Engineer: The target is heme oxygenase (mycobilin-producing): MIVVHTRLPIKEEFQEQFLKHLQKRSHDELSAMEGFEGISILKPLTVPHMLPNNTFVIETKWKDLESFLGYTRSEAFKKSHENLPPQEWFAGAASVEVFEA

The starting minibinder is: SFALYELDYFIQLYEIKRATLESLRRRLREAEESGEGNEEEIERLRAKIADLEDSIEWFKDYIREKYDEMMRKEREKQ

Predicted complex (target, then binder):
């Protein structure tokens, strides 16, 4: 199983709006993808006495890396990237991490 | 409006695809050199390679467009 983390650093003043943006998105097209196994939205939590945390993580689970790459070729992926959130919401660059589980 | 936050994300996906393509091409060469009943594996690898090559071209074009957009925005701020 492959776990993909899409890391999205969001300025504190926009985090609630960004969460609502993510929650409005339908998972139907994603659930239809070959090898898709699940999605979770991880909201940042700043724990007292730890470094501040401003980064949302969209965690997706896939049968294998090929299934994830197949999604990135799909119309569903392209459509999800047509209406990107405003640049001013972001505290830094988006990034990807890939894990084997 | 400093940088397009999605540009590095798309570049990372492109790099993952490039690394996967190199791995698939190596596996194809090994299967072809073996010659021992690998015909189904060879056909499967060729199909995966073709699909990934198409995706890489799309990502390359998209990244080029976003890079150009970023450069236009930087010039407009001066």

Analyst: All structures and outcomes here are computed predictions, without experimental confirmation.

Engineer: Does L4F/Y5F in the binder leave binding unchanged?

Analyst: No, predicted binding goes down, so the start remains the baseline. Binder position 4 only grazes target Gln87 either way. Phe5 still meets target Phe90, but the hydrogen bond to target Pro85's backbone is gone, a possible cause.

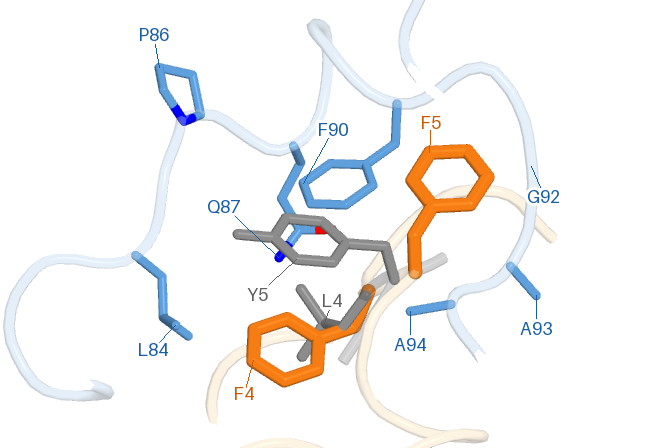
L4F/Y5F, with old side chains gray, new ones orange, and target residues including Gln87 and Phe90 blue. The close-ups each come from a single predicted structure, whose polar contacts are dashed; the text follows the consensus of the predictions, so the two can differ.

Engineer: Should S55I/W58H bind worse than the baseline?

Analyst: No, it should bind better, and becomes the baseline. In binder helix 2, Ile55 keeps serine's contact with target Arg73, perhaps suiting arginine's hydrocarbon stem better. His58 gives up tryptophan's contact with target Lys78. Neither mutation can be credited alone.

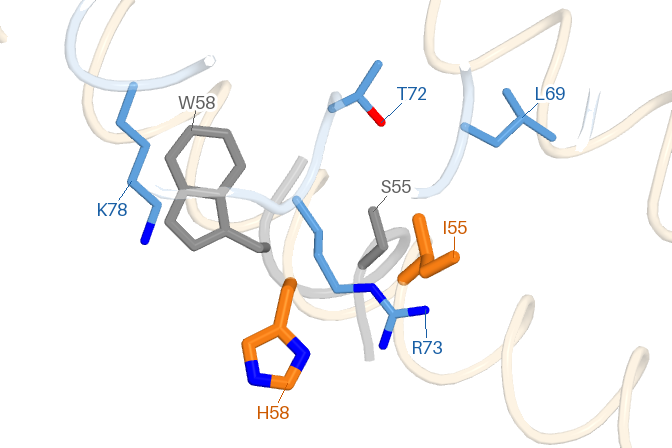
S55I/W58H beside target Arg73 and Lys78.

Engineer: Does Y9T/F59N/Y62F bind better or worse?

Analyst: Far worse, by prediction, and the binder cannot be placed reliably. In its first helix, Tyr9 hydrogen-bonded to target His81 and lay against strand residues Ala94 to Val96. Binder Phe59 and Tyr62 covered target Phe77. Losing two rings probably strips that cover of much of its surface.

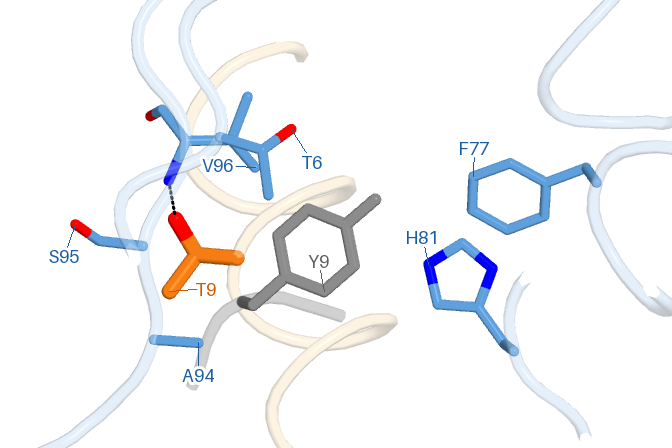
Y9T beside target His81 and Val96.

Engineer: Is Y5P/F59N/Y62F a stronger binder?

Analyst: No, it is predicted to be much weaker. Binder Pro5 retains target Phe90, and Phe62 keeps tyrosine's contacts, but small, polar Asn59 loses target Phe77. This variant still has a defined pose, which suggests Y9T contributed to the previous collapse.

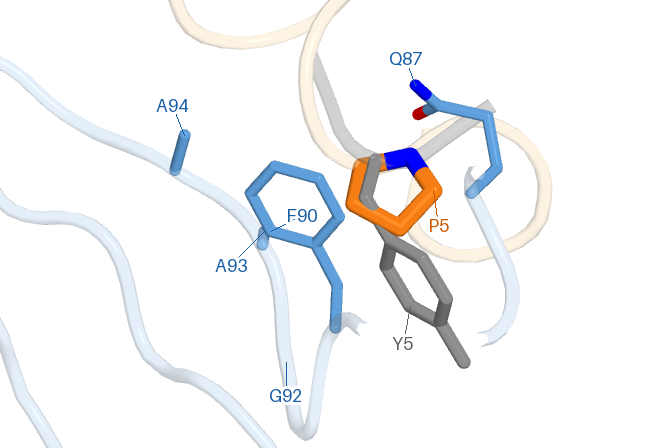
Y5P beside target Gln87 and Phe90.

Engineer: Does E6K/K66E reduce the hold on the target?

Analyst: Yes, the modelled hold is greatly reduced. Binder Lys6 keeps target Leu84 but loses Phe90 and the hydrogen bond to Gln87. Binder Glu66 cannot donate lysine's hydrogen bond to target His81's backbone. Either charge reversal could be responsible.

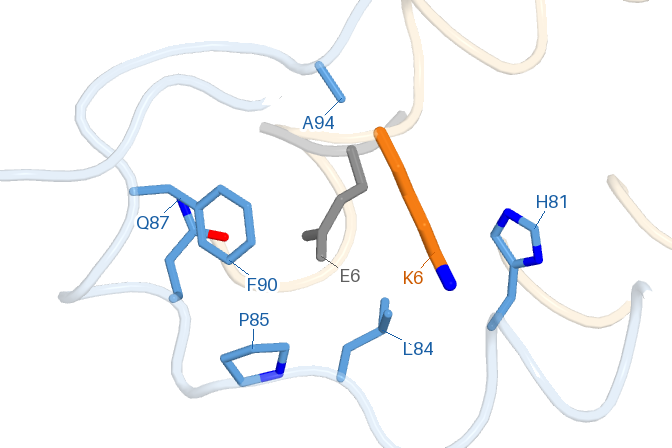
E6K beside target Leu84, Gln87 and Phe90.

Engineer: Is L4E/Y9M/K17S harmful or helpful to the complex?

Analyst: Very harmful in the prediction, leaving no dependable pose. Binder Leu4 was peripheral, but Lys17 hydrogen-bonded to target Thr72, and methionine lacks Tyr9's ring and hydroxyl. Tyr9 again looks important, though it is not changed alone.

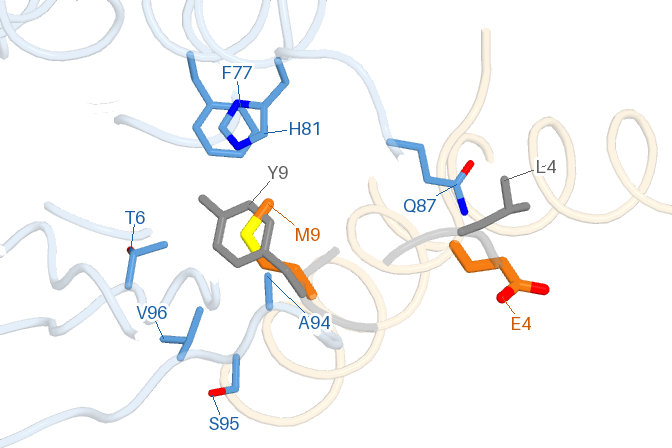
L4E/Y9M beside target His81, Gln87 and Val96.

Engineer: Does F10Y/K17A leave binding unchanged?

Analyst: No, computed binding goes down. Binder Tyr10 touches target Phe77 and His81 as phenylalanine did. Ala17 trades the hydrogen bond to target Thr72 for contact with Leu69, plausibly a poor exchange.

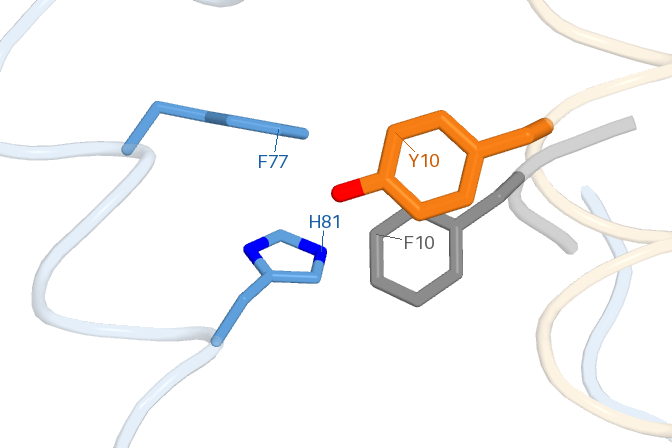
F10Y beside target Phe77 and His81.

Engineer: Should L4F/E6Q/Y62F bind worse than the baseline?

Analyst: No, it should bind better, and all three mutations carry forward. Binder Gln6, whose amide can donate a hydrogen bond, bonds to target Pro85's backbone instead of Gln87. Phe62 adds target His81 to its Phe77 and Lys78 contacts, while binder Phe4 stays marginal. The new contacts may share the credit.

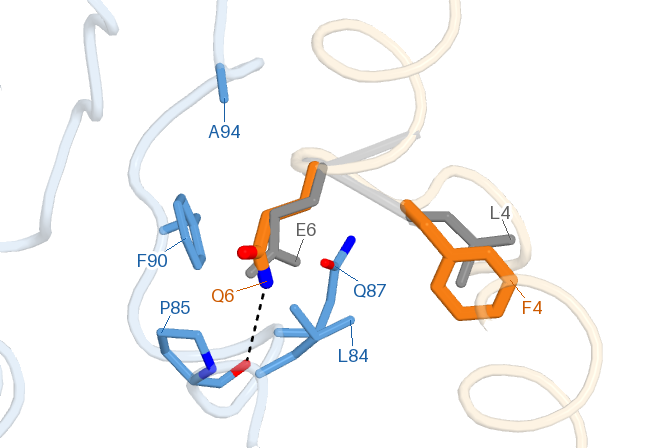
L4F/E6Q beside target Pro85 and Gln87.

Engineer: Does F10L/H58Q/K77S bind better or worse?

Analyst: Worse; predicted binding drops. Binder Leu10 shifts from target His81 to Phe77, Gln58 loses histidine's packing and hydrogen bond with target Arg73, and Ser77 forfeits a salt bridge to target Glu88. Any of these could matter.

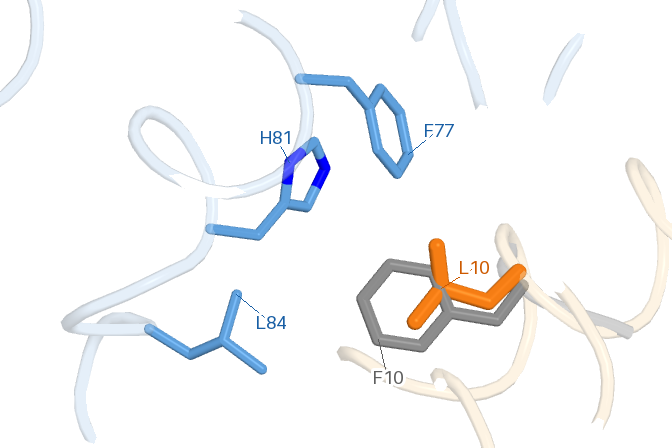
F10L beside target Phe77 and His81.

Engineer: Is Y5Q/L52D/M70Q a stronger binder?

Analyst: No, it is expected to be weaker. Binder Gln5 preserves most of tyrosine's contacts, but Asp52 loses a faint touch on target Leu69, and Gln70 only brushes target Leu84, where methionine packed. Polar groups probably suit those leucines poorly.

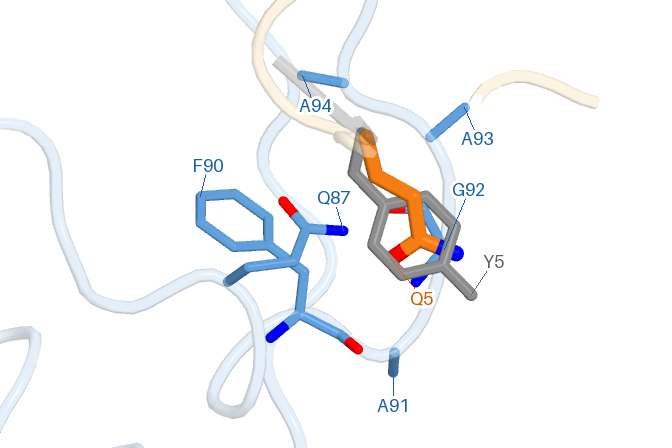
Y5Q beside target Gln87, Phe90 and Ala94.

Engineer: Does Y5P/S23D reduce the hold?

Analyst: No, the predicted hold becomes firmer, making this the baseline. Binder Pro5 keeps target Gln87, Phe90 and the backbone bond with Ala94 but sheds other contacts, and binder Asp23 has no lasting partner. The contacts don't explain the gain. With Y5P and Y62F each now in improved variants, F59N is the likeliest culprit in Y5P/F59N/Y62F.

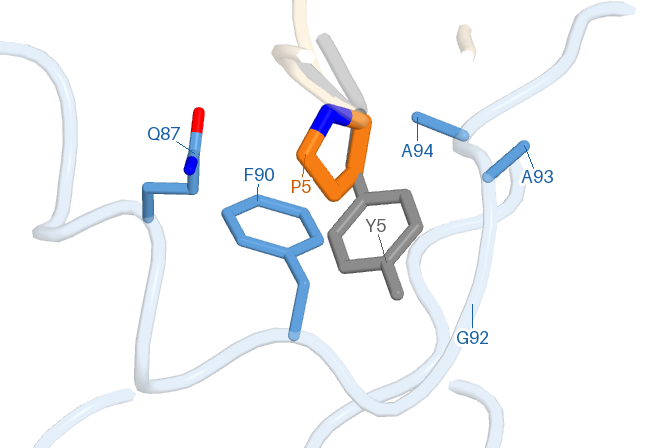
Y5P beside target Gln87, Phe90 and Ala94.

Engineer: Is K48L/M70G harmful or helpful?

Analyst: Very harmful, as modelled. Binder position 48 hardly reaches target Glu66 either way, though leucine removes a complementary charge. Gly70 abandons target Leu84 and may loosen the binder's helix.

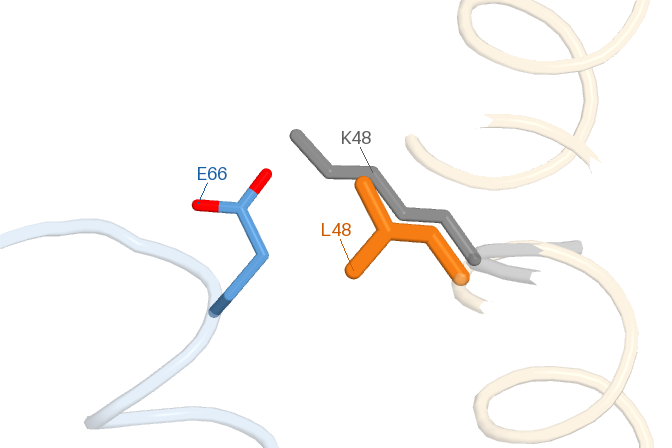
K48L beside target Glu66.

Engineer: Does F10D/L13Q/E74K leave binding unchanged?

Analyst: No, predicted binding falls sharply, and the pose becomes uncertain. Binder Phe10 rested on target His81 and Leu84, and Leu13 on target Phe68, Phe77 and Val96. Burying polar groups there is probably costly. Binder Glu74 had no stable contact to lose.

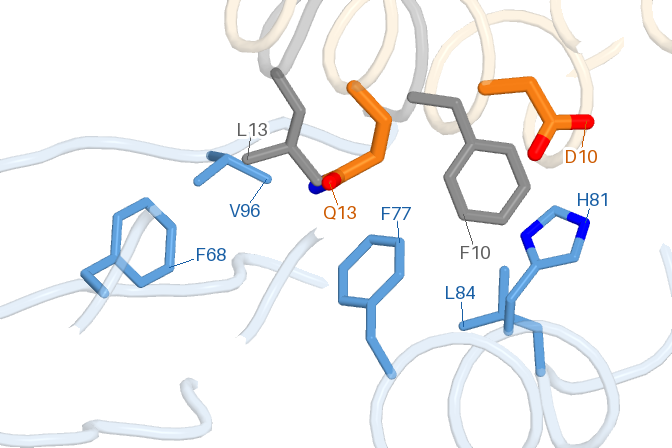
F10D/L13Q beside target Phe68, Phe77 and His81.

Engineer: Should Q6T/L13I/I55F bind worse than the baseline?

Analyst: Yes, it is predicted to. Binder Thr6 gains hydrogen bonds to target Gln87, but Ile13 loses target Phe68 and Val96, hinting that shape matters alongside hydrophobicity. Bulkier Phe55 exchanges target Leu69 for Thr72, and binder Asp54 loses its salt bridge to target Arg73.

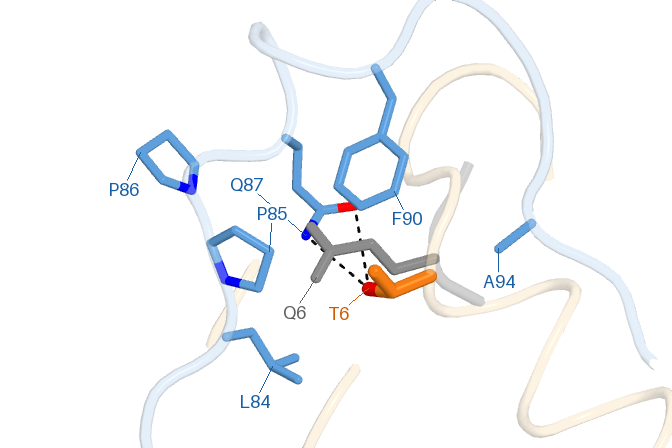
Q6T beside target Pro85, Gln87 and Phe90.

Engineer: Does Q12A/I55V bind better or worse?

Analyst: Much worse, by prediction. Binder Ala12 loses target Ser95 and the hydrogen bond to Val96's backbone, while Val55 keeps target Arg73 but loses Leu69. Both side chains may simply be too short.

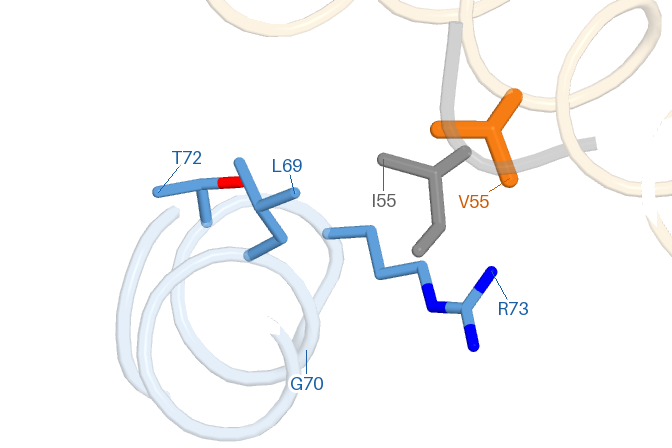
I55V beside target Leu69 and Arg73.

Engineer: Is D51W/K73F/E74S a stronger binder?

Analyst: No, it is expected to bind about as well, so the baseline stays. Binder Trp51 lies against target Glu66 and Gly70, removing aspartate's repulsion with Glu66 but also its salt bridge with target Arg73. These effects may cancel. Binder positions 73 and 74 make little or no contact either way.

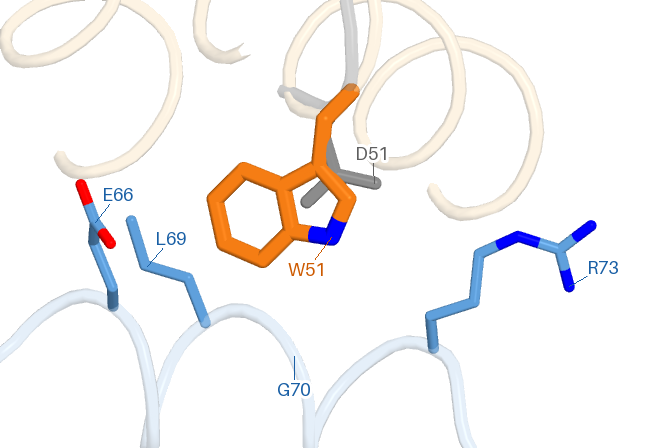
D51W beside target Glu66, Gly70 and Arg73.

Engineer: Which design comes out best?

Analyst: The one carrying L4F/Y5P/E6Q/S23D/S55I/W58H/Y62F, which has a confidently modelled interface and is predicted to bind far better than the start: SFAFPQLDYFIQLYEIKRATLEDLRRRLREAEESGEGNEEEIERLRAKIADLEDIIEHFKDFIREKYDEMMRKEREKQ

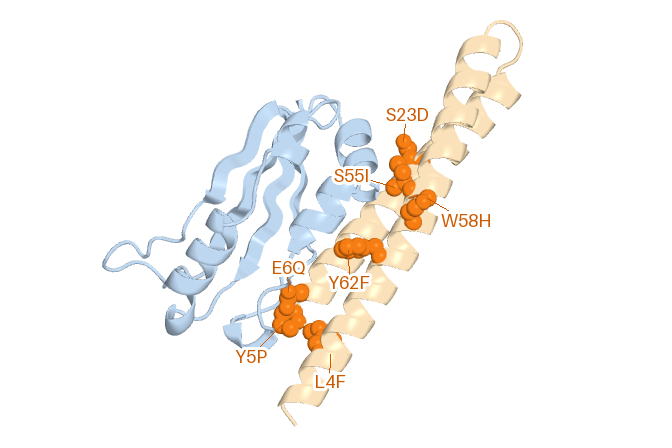
The final complex, with the target pale blue, the binder pale orange and mutated side chains as orange spheres.

Engineer: What does this target want from a binder?

Analyst: The mutations come in groups, so individual roles are inferred. On binder helix 1, the predictions favor Tyr9 spanning target His81 and the strand around Val96, phenylalanine at 10, and Leu13 against target Phe68 and Phe77. Long hydrogen-bonding side chains flank them: Gln12 reaches target Val96's backbone and Lys17 reaches target Thr72. Binder Pro5 and Gln6 cover target Phe90.

On helix 2, they favor aromatic rings at 59 and 62 over target Phe77, Ile55 across target Leu69 and Arg73, and Met70 on target Leu84. Binder Asp54, Lys66 and Lys77 supply polar links to target Arg73, His81 and Glu88, respectively. They disfavor shrinking the central hydrophobic side chains or making them polar, shortening the hydrogen-bond donors, and reversing the starting charges at binder positions 6 and 66 together.